# Fitting a helical minibinder to a GSKIP domain

How can a small protein cover a surface where acidic side chains lie among aromatic and aliphatic ones? Burying nonpolar groups is generally favorable, whereas taking water away from a carboxylate has a cost. This site on the GSKIP domain-containing protein of Zophobas morio poses that problem to a 76-residue minibinder, which meets it with two helices.

Target sequence: MTEKVLDAENWKLEALAVVKDIENHVKSITVLNGTDQQIYFNLTTIEGNDFCIELSGSGFRVAGKSYNQKSDENEDFFETPYSLLDHVSPSFHKSFGNELLSKLTDLSNKNL

Starting binder sequence: NPYENMTKEQYEIAKAYYKDALATLKERRKKLKEKLAHQEKLSKEEVAAAKFSLKRTKKDIAYISRQLAELIKAHQ

Co-folded model of the target and the binder:
């Protein structure tokens, strides 16, 4: 089984796109080094809980319950970063109201 | 339901956010489809990246659409 979905450079680009999509819904997220098969994030939820997340051709999964922990255990895969956040961050939905208000205030103060 | 007990202000802000996110994702989907319609101008790696991103974008659209529907259902 030699299916290669992306190369390492494109895993990095995809991971950076994920960061842009969800950075306002977590306390912090950083992209780690990846390979031709997968790339990882260190993520701290808005609750303050740390995770290491794997992104691969199979989707997103919790690779570890601490930073840099890259376990290959039988953890469920999620199709989107949002469904993963639903799993690990009970308060994740609250961030939509508070973070968007801050962004809308900024846009209102700047003429586009 | 995670959207119960929101104030009207929180509801309107969350609704605007989901609508904007959905519009952004739909535009991303459109651009990726256009890129793949001309894949003879792309490397093998670029085609693979566009196909992967398109698949994820479609799933993100489905997720955000469902969240918007749940938000509205909770508040009429």
């Amino acid at each position: 089984m030699t299916e290669k979905v992306l190369d390492a450079e494109n895993w990095k680009l995809e991971a950076l796109a994920v960061v842009k999509d969800i950075e306002n819904h977590v306390k912090s997220i950083t992209v780690l080094n990846g390979t031709d098969q997968q790339i990882y994030f260190n993520l701290t939820t808005i609750e303050g809980n740390d995770f290491c997340i794997e992104l691969s051709g199979s989707g997103f999964r919790v690779a570890g319950k601490s930073y840099n922990q890259k376990s290959d255990e039988n953890e469920d895969f999620f199709e989107t970063p949002y469904s993963l956040l639903d799993h690990v961050s009970p308060s994740f939905h609250k961030s939509f109201g508070n973070e968007l208000l801050s962004k809308l205030t900024d846009l209102s103060n700047k003429n586009l | 339901n995670p959207y119960e007990n929101m104030t009207k202000e929180q509801y309107e802000i969350a609704k605007a956010y989901y609508k904007d996110a959905l519009a952004t994702l739909k535009e991303r989907r459109k651009k990726l489809k256009e890129k793949l319609a001309h894949q003879e101008k792309l490397s093998k790696e670029e085609v693979a990246a566009a196909k992967f991103s398109l698949k994820r974008t479609k799933k993100d659209i489905a997720y955000i659409s469902r969240q918007l529907a749940e938000l509205i259902k909770a508040h009429q």

All structures and binding changes here come from computation, not from laboratory measurement. Each mutant is built on the running best, initially the starting binder, and compared with it.

## p.Ile13Phe + p.Tyr17Trp + p.Tyr63Asn

Binder Ile13 touches target Gly97, Leu100 and Leu101. Binder Tyr17 meets target His25, Phe96 and Leu100, and binder Tyr63 meets target Tyr82 and Asp86. Does replacing all three make the association less stable?

Yes, it is predicted to be far less stable. The mutant cannot be placed reliably on the target, so no contacts show which substitution is responsible.

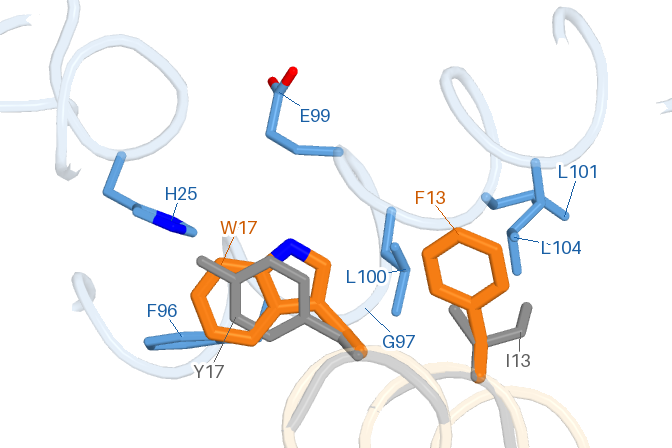
p.Tyr17Trp and p.Ile13Phe laid onto the earlier pose, with old side chains gray, new ones orange, and target residues including His25, Phe96 and Leu100 blue. These views use one predicted model apiece and draw its polar contacts as dashes; the text follows the consensus of the predictions, so the two can differ.

## p.Ala21Thr

Binder Ala21, in the first helix, has no lasting target contact. Does the threonine mutant outperform the running best?

It does, in predicted binding, and the substitution is carried forward. Threonine makes no lasting contact either, so the interface leaves the gain unexplained.

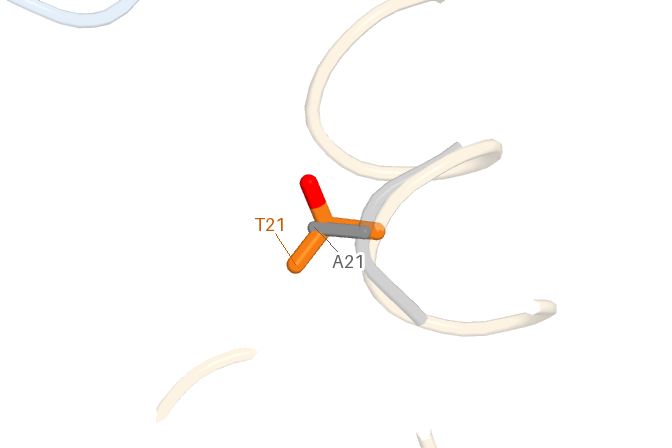
p.Ala21Thr, with no target residue near enough to draw.

## p.Ala16Gln + p.Arg28Phe + p.Ala49Met

Binder Ala16 has no regular partner, binder Arg28 forms a salt bridge with target Asp21, and binder Ala49 touches target Asn10. Do these substitutions render the binder less effective?

Yes, modelled binding is far poorer, and no dependable arrangement emerges. Losing the salt bridge may contribute, but the three effects cannot be separated.

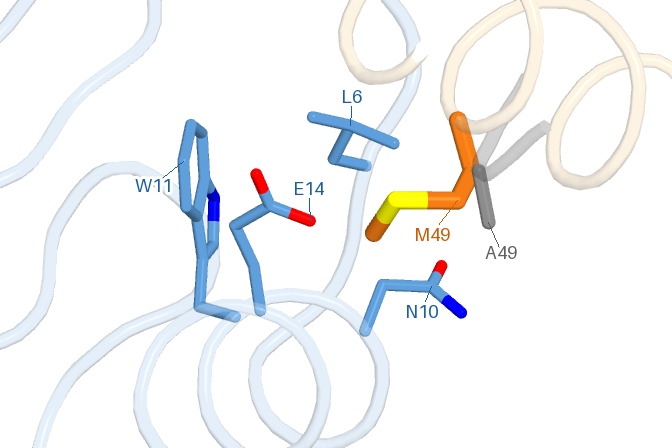
p.Ala49Met near target Leu6, Asn10, Trp11 and Glu14.

## p.Ala49Leu + p.Asp60Glu

On the binder's second helix, Ala49 touches target Asn10, while Asp60 rests against target Tyr82, near the like charge of target Asp21. Is this mutant predicted to bind more strongly?

Yes, it appears to, and it becomes the running best. Leucine adds target Leu6 and Leu13; glutamate adds target Thr80 and Pro81, still near Asp21. Broader packing probably helps, though this pair alone cannot show which matters.

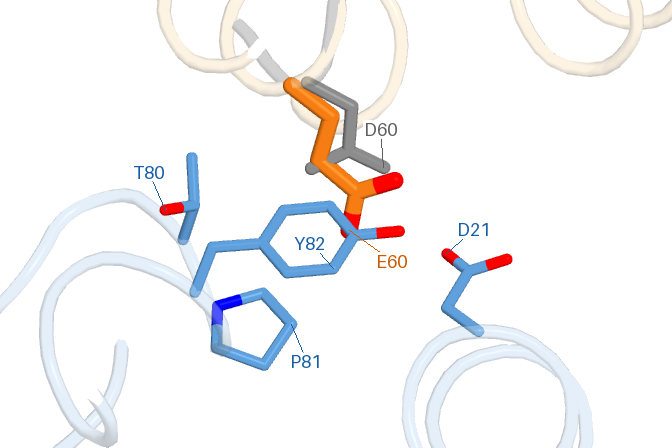
p.Asp60Glu beside target Asp21, Thr80, Pro81 and Tyr82.

## p.Leu49Ile

Binder Leu49 lies against target Leu6, Asn10 and Leu13. Does its isomer destabilize the association?

Yes, predicted stability falls sharply. Isoleucine touches target Asn10 and Trp11 but loses both leucines. Branching next to the backbone probably gives it a poor shape for this patch, despite similar hydrophobicity.

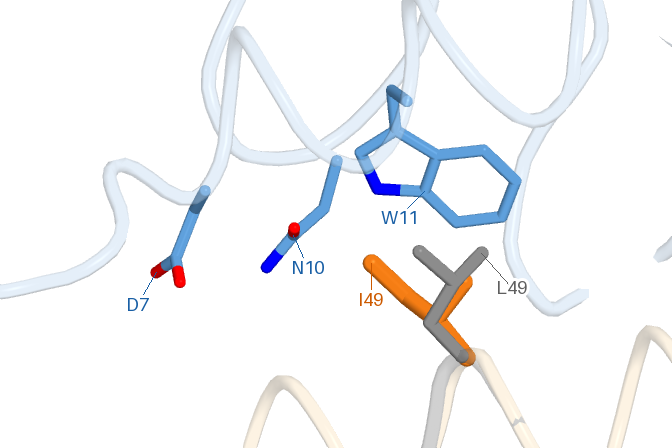
p.Leu49Ile near target Asp7, Asn10 and Trp11, with the old binder laid onto the new pose.

## p.Tyr17Leu

Binder Tyr17 contacts target His25 and Phe96. Does leucine here outperform the running best?

No, computed binding is on par, and tyrosine stays. Leucine keeps only target Phe96, suggesting that the ring's contact with His25 adds little.

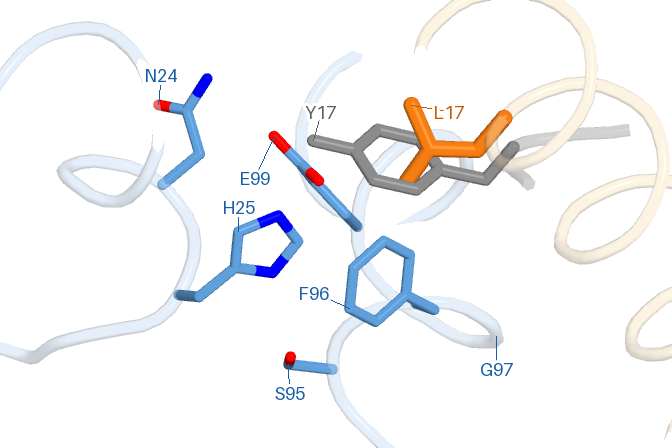
p.Tyr17Leu near target His25, Phe96 and Glu99.

## p.Glu60Gln + p.Tyr63Ile

Binder Glu60 touches target Thr80, Pro81 and Tyr82, close to Asp21. Binder Tyr63 leans on target Tyr82 and hydrogen-bonds to target Asp86. Does this pair make the binder less effective?

Yes, it is expected to bind less well. Glutamine turns the like-charge approach to target Asp21 into a hydrogen bond, while isoleucine keeps only target Tyr82. Losing the Asp86 bond, along with contacts made by binder Pro2 and Ile13, may outweigh any relief.

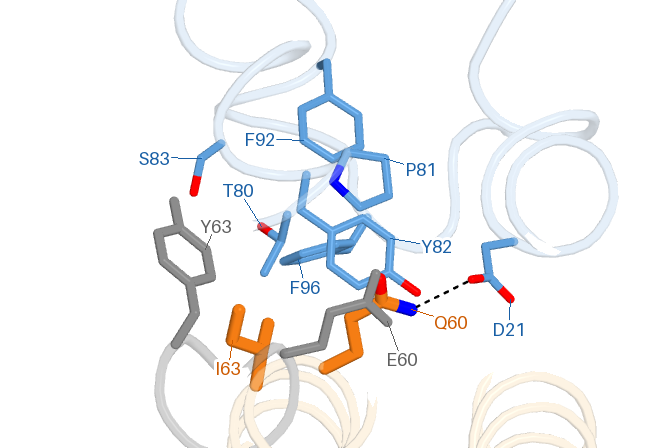
p.Glu60Gln and p.Tyr63Ile near target Asp21, Tyr82 and Phe92.

## p.Lys59Arg + p.Glu60Ala

Binder Lys59 forms a salt bridge with target Glu79, and binder Glu60 covers target Thr80 through Tyr82. Is stronger binding predicted for this mutant?

No, it appears weaker. Arginine preserves the bridge, but alanine reaches only target Tyr82. Removing the acid near target Asp21 brings no net benefit here, and the contacts do not settle why.

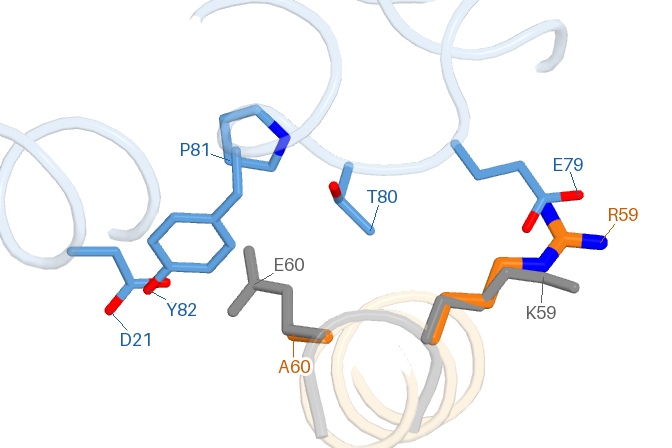
p.Glu60Ala and p.Lys59Arg near target Asp21, Glu79 and Tyr82.

## p.Tyr3Gln + p.Glu9Trp + p.Tyr63Trp

Binder Tyr3, in a loop, touches target His93; binder Glu9 has no consistent partner; binder Tyr63 meets target Tyr82 and Asp86. Do these substitutions loosen the association?

No, modelled stability is about the same, and none is kept. Binder Trp63 spreads across target Tyr82, Asp86, Phe92, His93 and Phe96, while binder Gln3 and Trp9 hold no contacts. Gains at position 63 may offset losses in the loop.

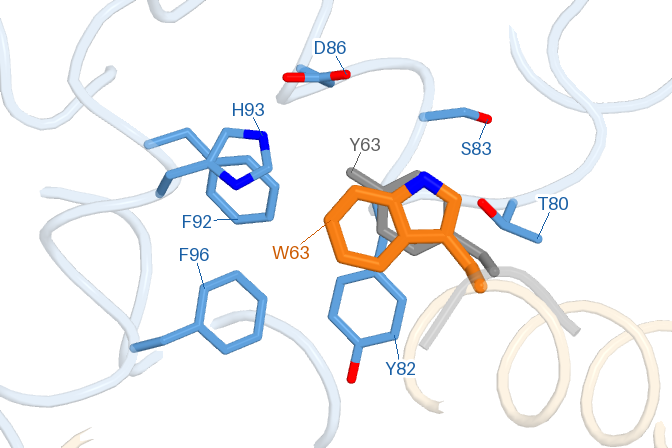
p.Tyr63Trp among target Tyr82, Asp86, Phe92, His93 and Phe96.

## p.Glu9Arg

Binder Glu9 sits in the first helix without engaging the target. Does reversing its charge beat the running best?

No, predicted performance is level. Arginine only grazes target Leu101, probably too lightly to matter.

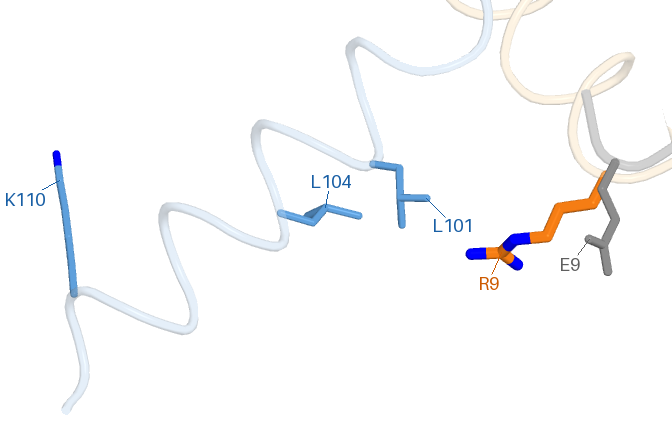
p.Glu9Arg near target Leu101, Leu104 and Lys110.

## p.Ala14Pro + p.Glu45Met + p.Glu60Phe

Binder Ala14 brushes target Phe96, binder Glu45 bonds through its backbone to target Asn10, and binder Glu60 covers target Thr80 through Tyr82. Is the binder less effective with all three replaced?

Yes, far less in the prediction. Methionine keeps the backbone bond and adds target Asp7, phenylalanine meets target Asp21 and Tyr82, and proline has no stable contact. Proline may disturb the helix, and a nonpolar ring against a carboxylate may also be costly.

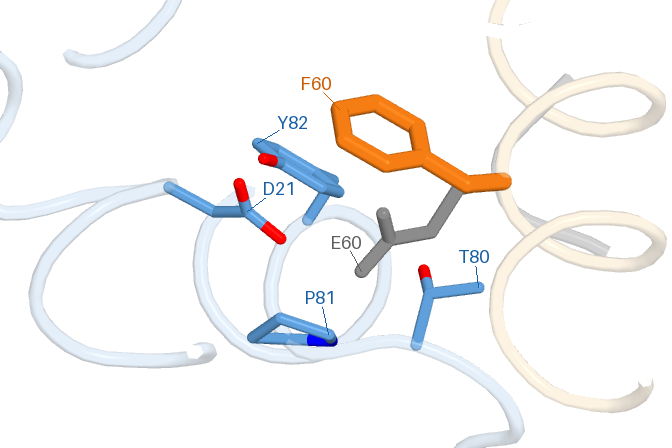
p.Glu60Phe beside target Asp21 and Tyr82.

## p.Tyr18Lys + p.Arg56Trp

Binder Tyr18 rests on target Phe96. Binder Arg56 forms salt bridges with target Glu14 and Asp21 and touches target Val18 and Phe60. Is this mutant predicted to bind more tightly?

No, it appears much weaker. Lysine merely skims target His93, and tryptophan turns to target Gly59 and Glu79. Giving up packing on both target phenylalanines is a plausible cause; the cost of the lost bridges is not isolated.

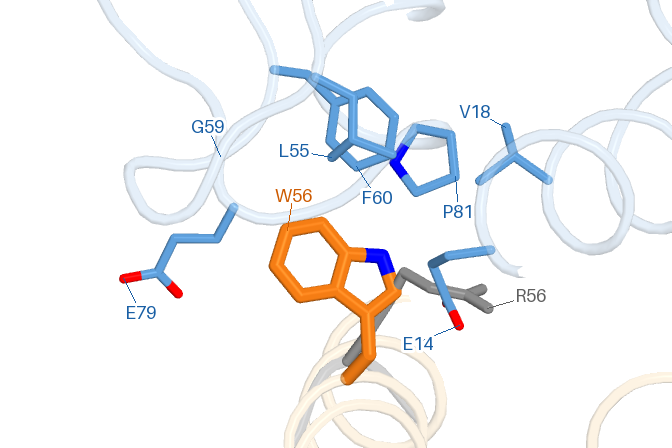
p.Arg56Trp near target Glu14, Gly59, Phe60 and Glu79.

## p.Ser53Gly + p.Arg56Gln

Binder Ser53 hydrogen-bonds to target Glu14, while binder Arg56 engages target Glu14, Val18, Asp21 and Phe60. Does this pair make the association less stable?

Yes, computed stability drops. Glycine loses the bond, glutamine bonds to the backbone of target Glu79, and binder Lys59 loses its salt bridge. Lost contacts and glycine's flexibility in a helix could both contribute.

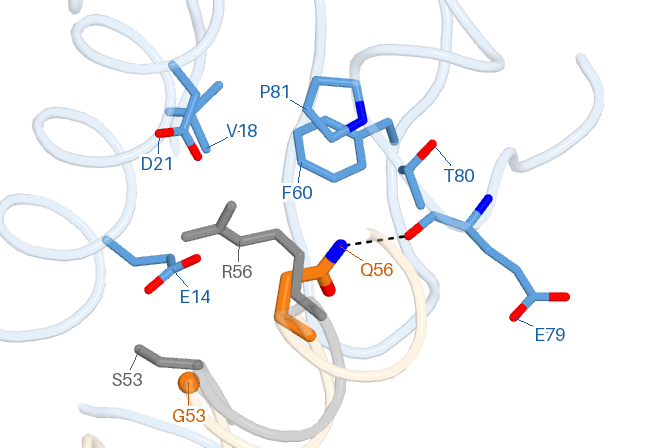
p.Arg56Gln and p.Ser53Gly near target Glu14, Phe60 and Glu79.

## p.Glu60Asp

Binder Glu60 touches target Thr80, Pro81 and Tyr82. Does restoring aspartate outperform the running best?

No, predicted binding is on par, and glutamate stays. Aspartate remains near target Asp21 and touches only Tyr82. Glutamate's extra reach therefore seems dispensable, which points to p.Ala49Leu as the source of their earlier joint gain.

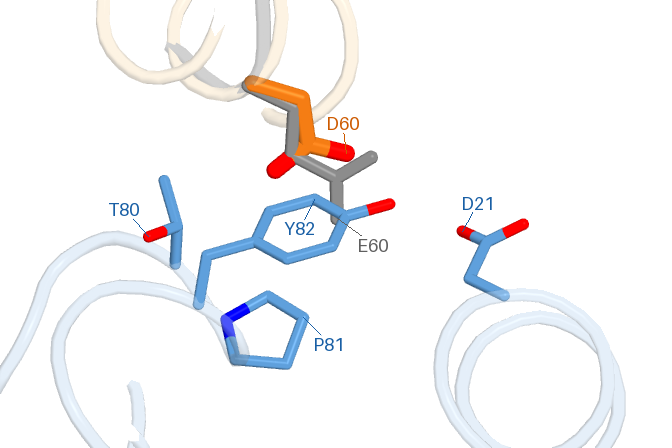
p.Glu60Asp beside target Asp21, Thr80, Pro81 and Tyr82.

## p.Ala48Thr + p.Phe52Leu + p.Tyr63Val

Binder Ala48 grazes target Val5 and Leu6. Binder Phe52 nestles among target Val5, Leu6, Trp11, Glu14 and Leu55, and binder Tyr63 meets target Tyr82 and Asp86. Do these substitutions render the binder less effective?

Yes, modelled binding is far weaker. The binder shifts, its Thr48 and Leu52 hold no contacts, and valine meets target Tyr82 and Phe96. Losing the well-surrounded ring at position 52 is a likely but unisolated cause.

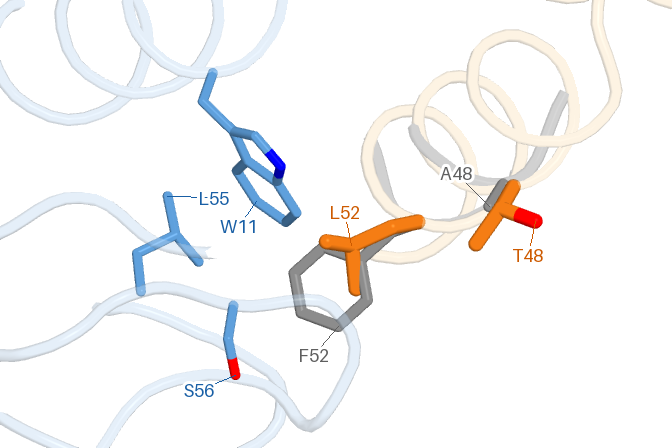
p.Phe52Leu and p.Ala48Thr near target Trp11, Leu55 and Ser56, with the old binder laid onto the new pose.

## p.Glu9His

Binder Glu9 has no persistent target partner. Is histidine predicted to strengthen binding?

No, it appears comparable. Histidine only brushes target Leu101, again suggesting a tolerant position at the edge of the interface.

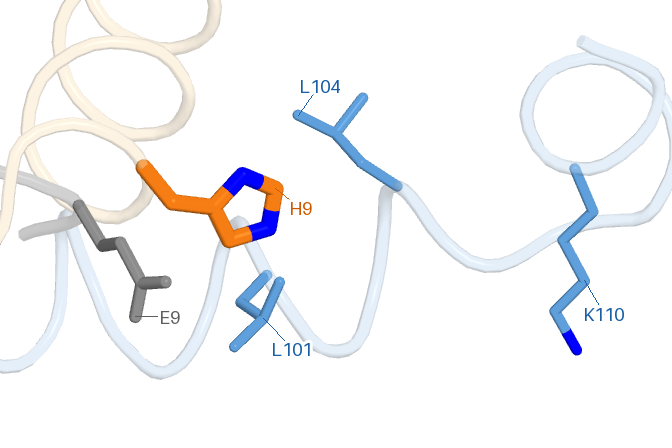
p.Glu9His near target Leu101, Leu104 and Lys110.

## p.Glu60Tyr

Binder Glu60 lies along target Thr80 through Tyr82, near Asp21. Does tyrosine destabilize the association?

Yes, predicted stability declines. Tyrosine keeps that packing and hydrogen-bonds to target Asp21, but binder Leu49 loses target Leu6 and binder Arg56 loses target Phe60. The bulky ring may gain local contacts at the expense of the fit along the helix.

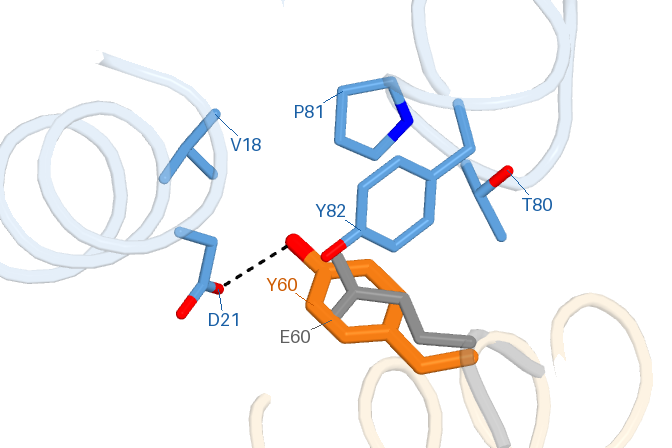
p.Glu60Tyr near target Val18, Asp21 and Tyr82.

## p.Tyr17Asn + p.Tyr18Phe + p.Arg56Leu

Binder Tyr17 touches target His25 and Phe96, and binder Tyr18 also meets Phe96. Binder Arg56 pairs with target Glu14 and Asp21 and contacts target Val18 and Phe60. Does this mutant outperform the running best?

It does, in predicted binding, and all three substitutions are kept. Asparagine bonds to the backbone of target Phe96 and touches target Glu99, phenylalanine stays on Phe96, and leucine meets target Phe60 and Thr80. Binder Ala14 also settles onto Phe96. Nonpolar packing and the new hydrogen bond may outweigh the lost salt bridges, though no single substitution can take the credit.

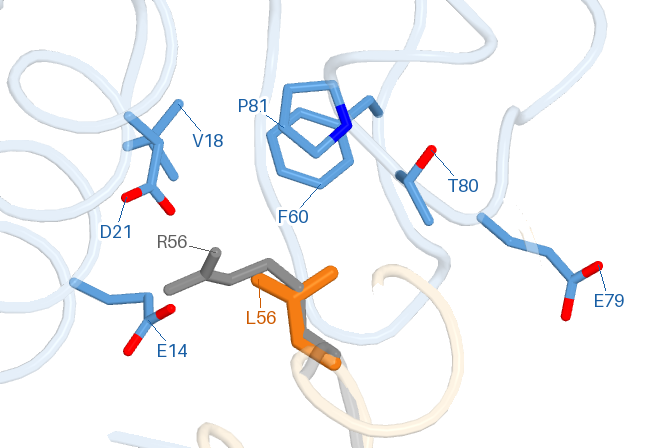
p.Arg56Leu near target Glu14, Asp21, Phe60 and Thr80.

## p.Leu49Tyr

Binder Leu49 contacts target Leu6, Asn10 and Leu13. Is the tyrosine mutant predicted to bind more strongly?

No, it appears comparable, and leucine stays. Tyrosine keeps those partners and adds a hydrogen bond to target Glu14. Covering the target's leucines seems to matter more than the extra bond.

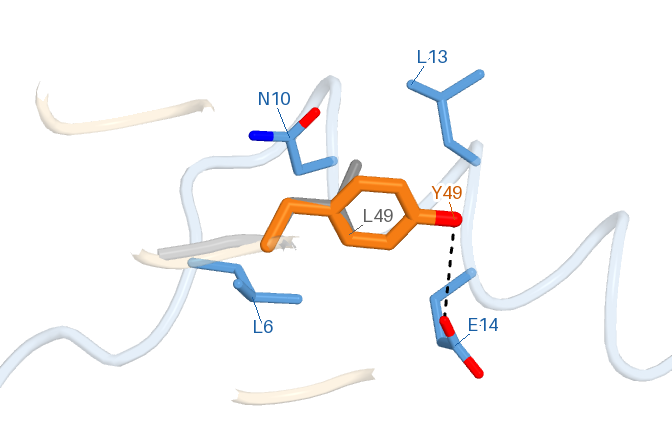
p.Leu49Tyr beside target Leu6, Asn10, Leu13 and Glu14.

## Which design comes out best?

The best design carries p.Tyr17Asn + p.Tyr18Phe + p.Ala21Thr + p.Ala49Leu + p.Arg56Leu + p.Asp60Glu. It is predicted to bind far better than the starting binder, with a confidently modelled interface.

Final binder sequence: NPYENMTKEQYEIAKANFKDTLATLKERRKKLKEKLAHQEKLSKEEVALAKFSLKLTKKEIAYISRQLAELIKAHQ

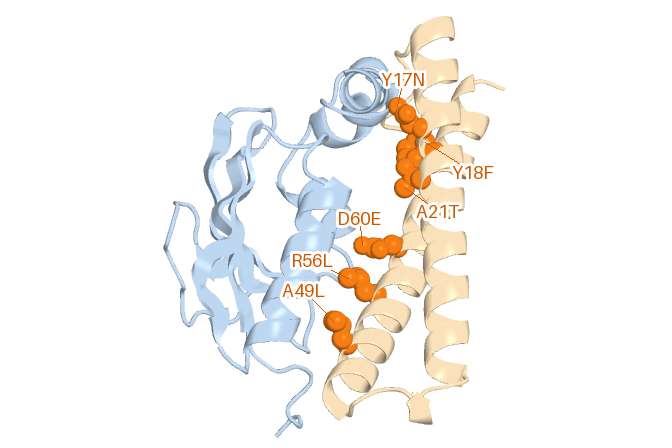
The final complex, with the target pale blue, the binder pale orange and the side chains that differ from the start as orange spheres.

## What does this target want from a binder?

The predictions favor well-shaped nonpolar packing along the binder's second helix. The clearest case is position 49, where leucine or tyrosine reaches target Leu6 and Leu13. Combined substitutions give less direct support for phenylalanine at 52 against target Trp11, leucine at 56 against target Phe60, and a large aromatic at 63 beside target Tyr82. Either acid suits position 60, despite nearby target Asp21.

On the first helix, the favored design surrounds target Phe96 with binder Ala14, Asn17 and Phe18. Binder Thr21 helps for reasons the contacts do not reveal, and position 9 tolerates varied side chains. The design also retains polar links from binder Arg28, Ser53 and Lys59 to target Asp21, Glu14 and Glu79, respectively, though none is tested alone.

The predictions disfavor isoleucine at binder position 49 and tyrosine at 60. Less certainly, they argue against proline or glycine within the helices, removing the acid at 60, and giving up the rings at 18, 52 and 63.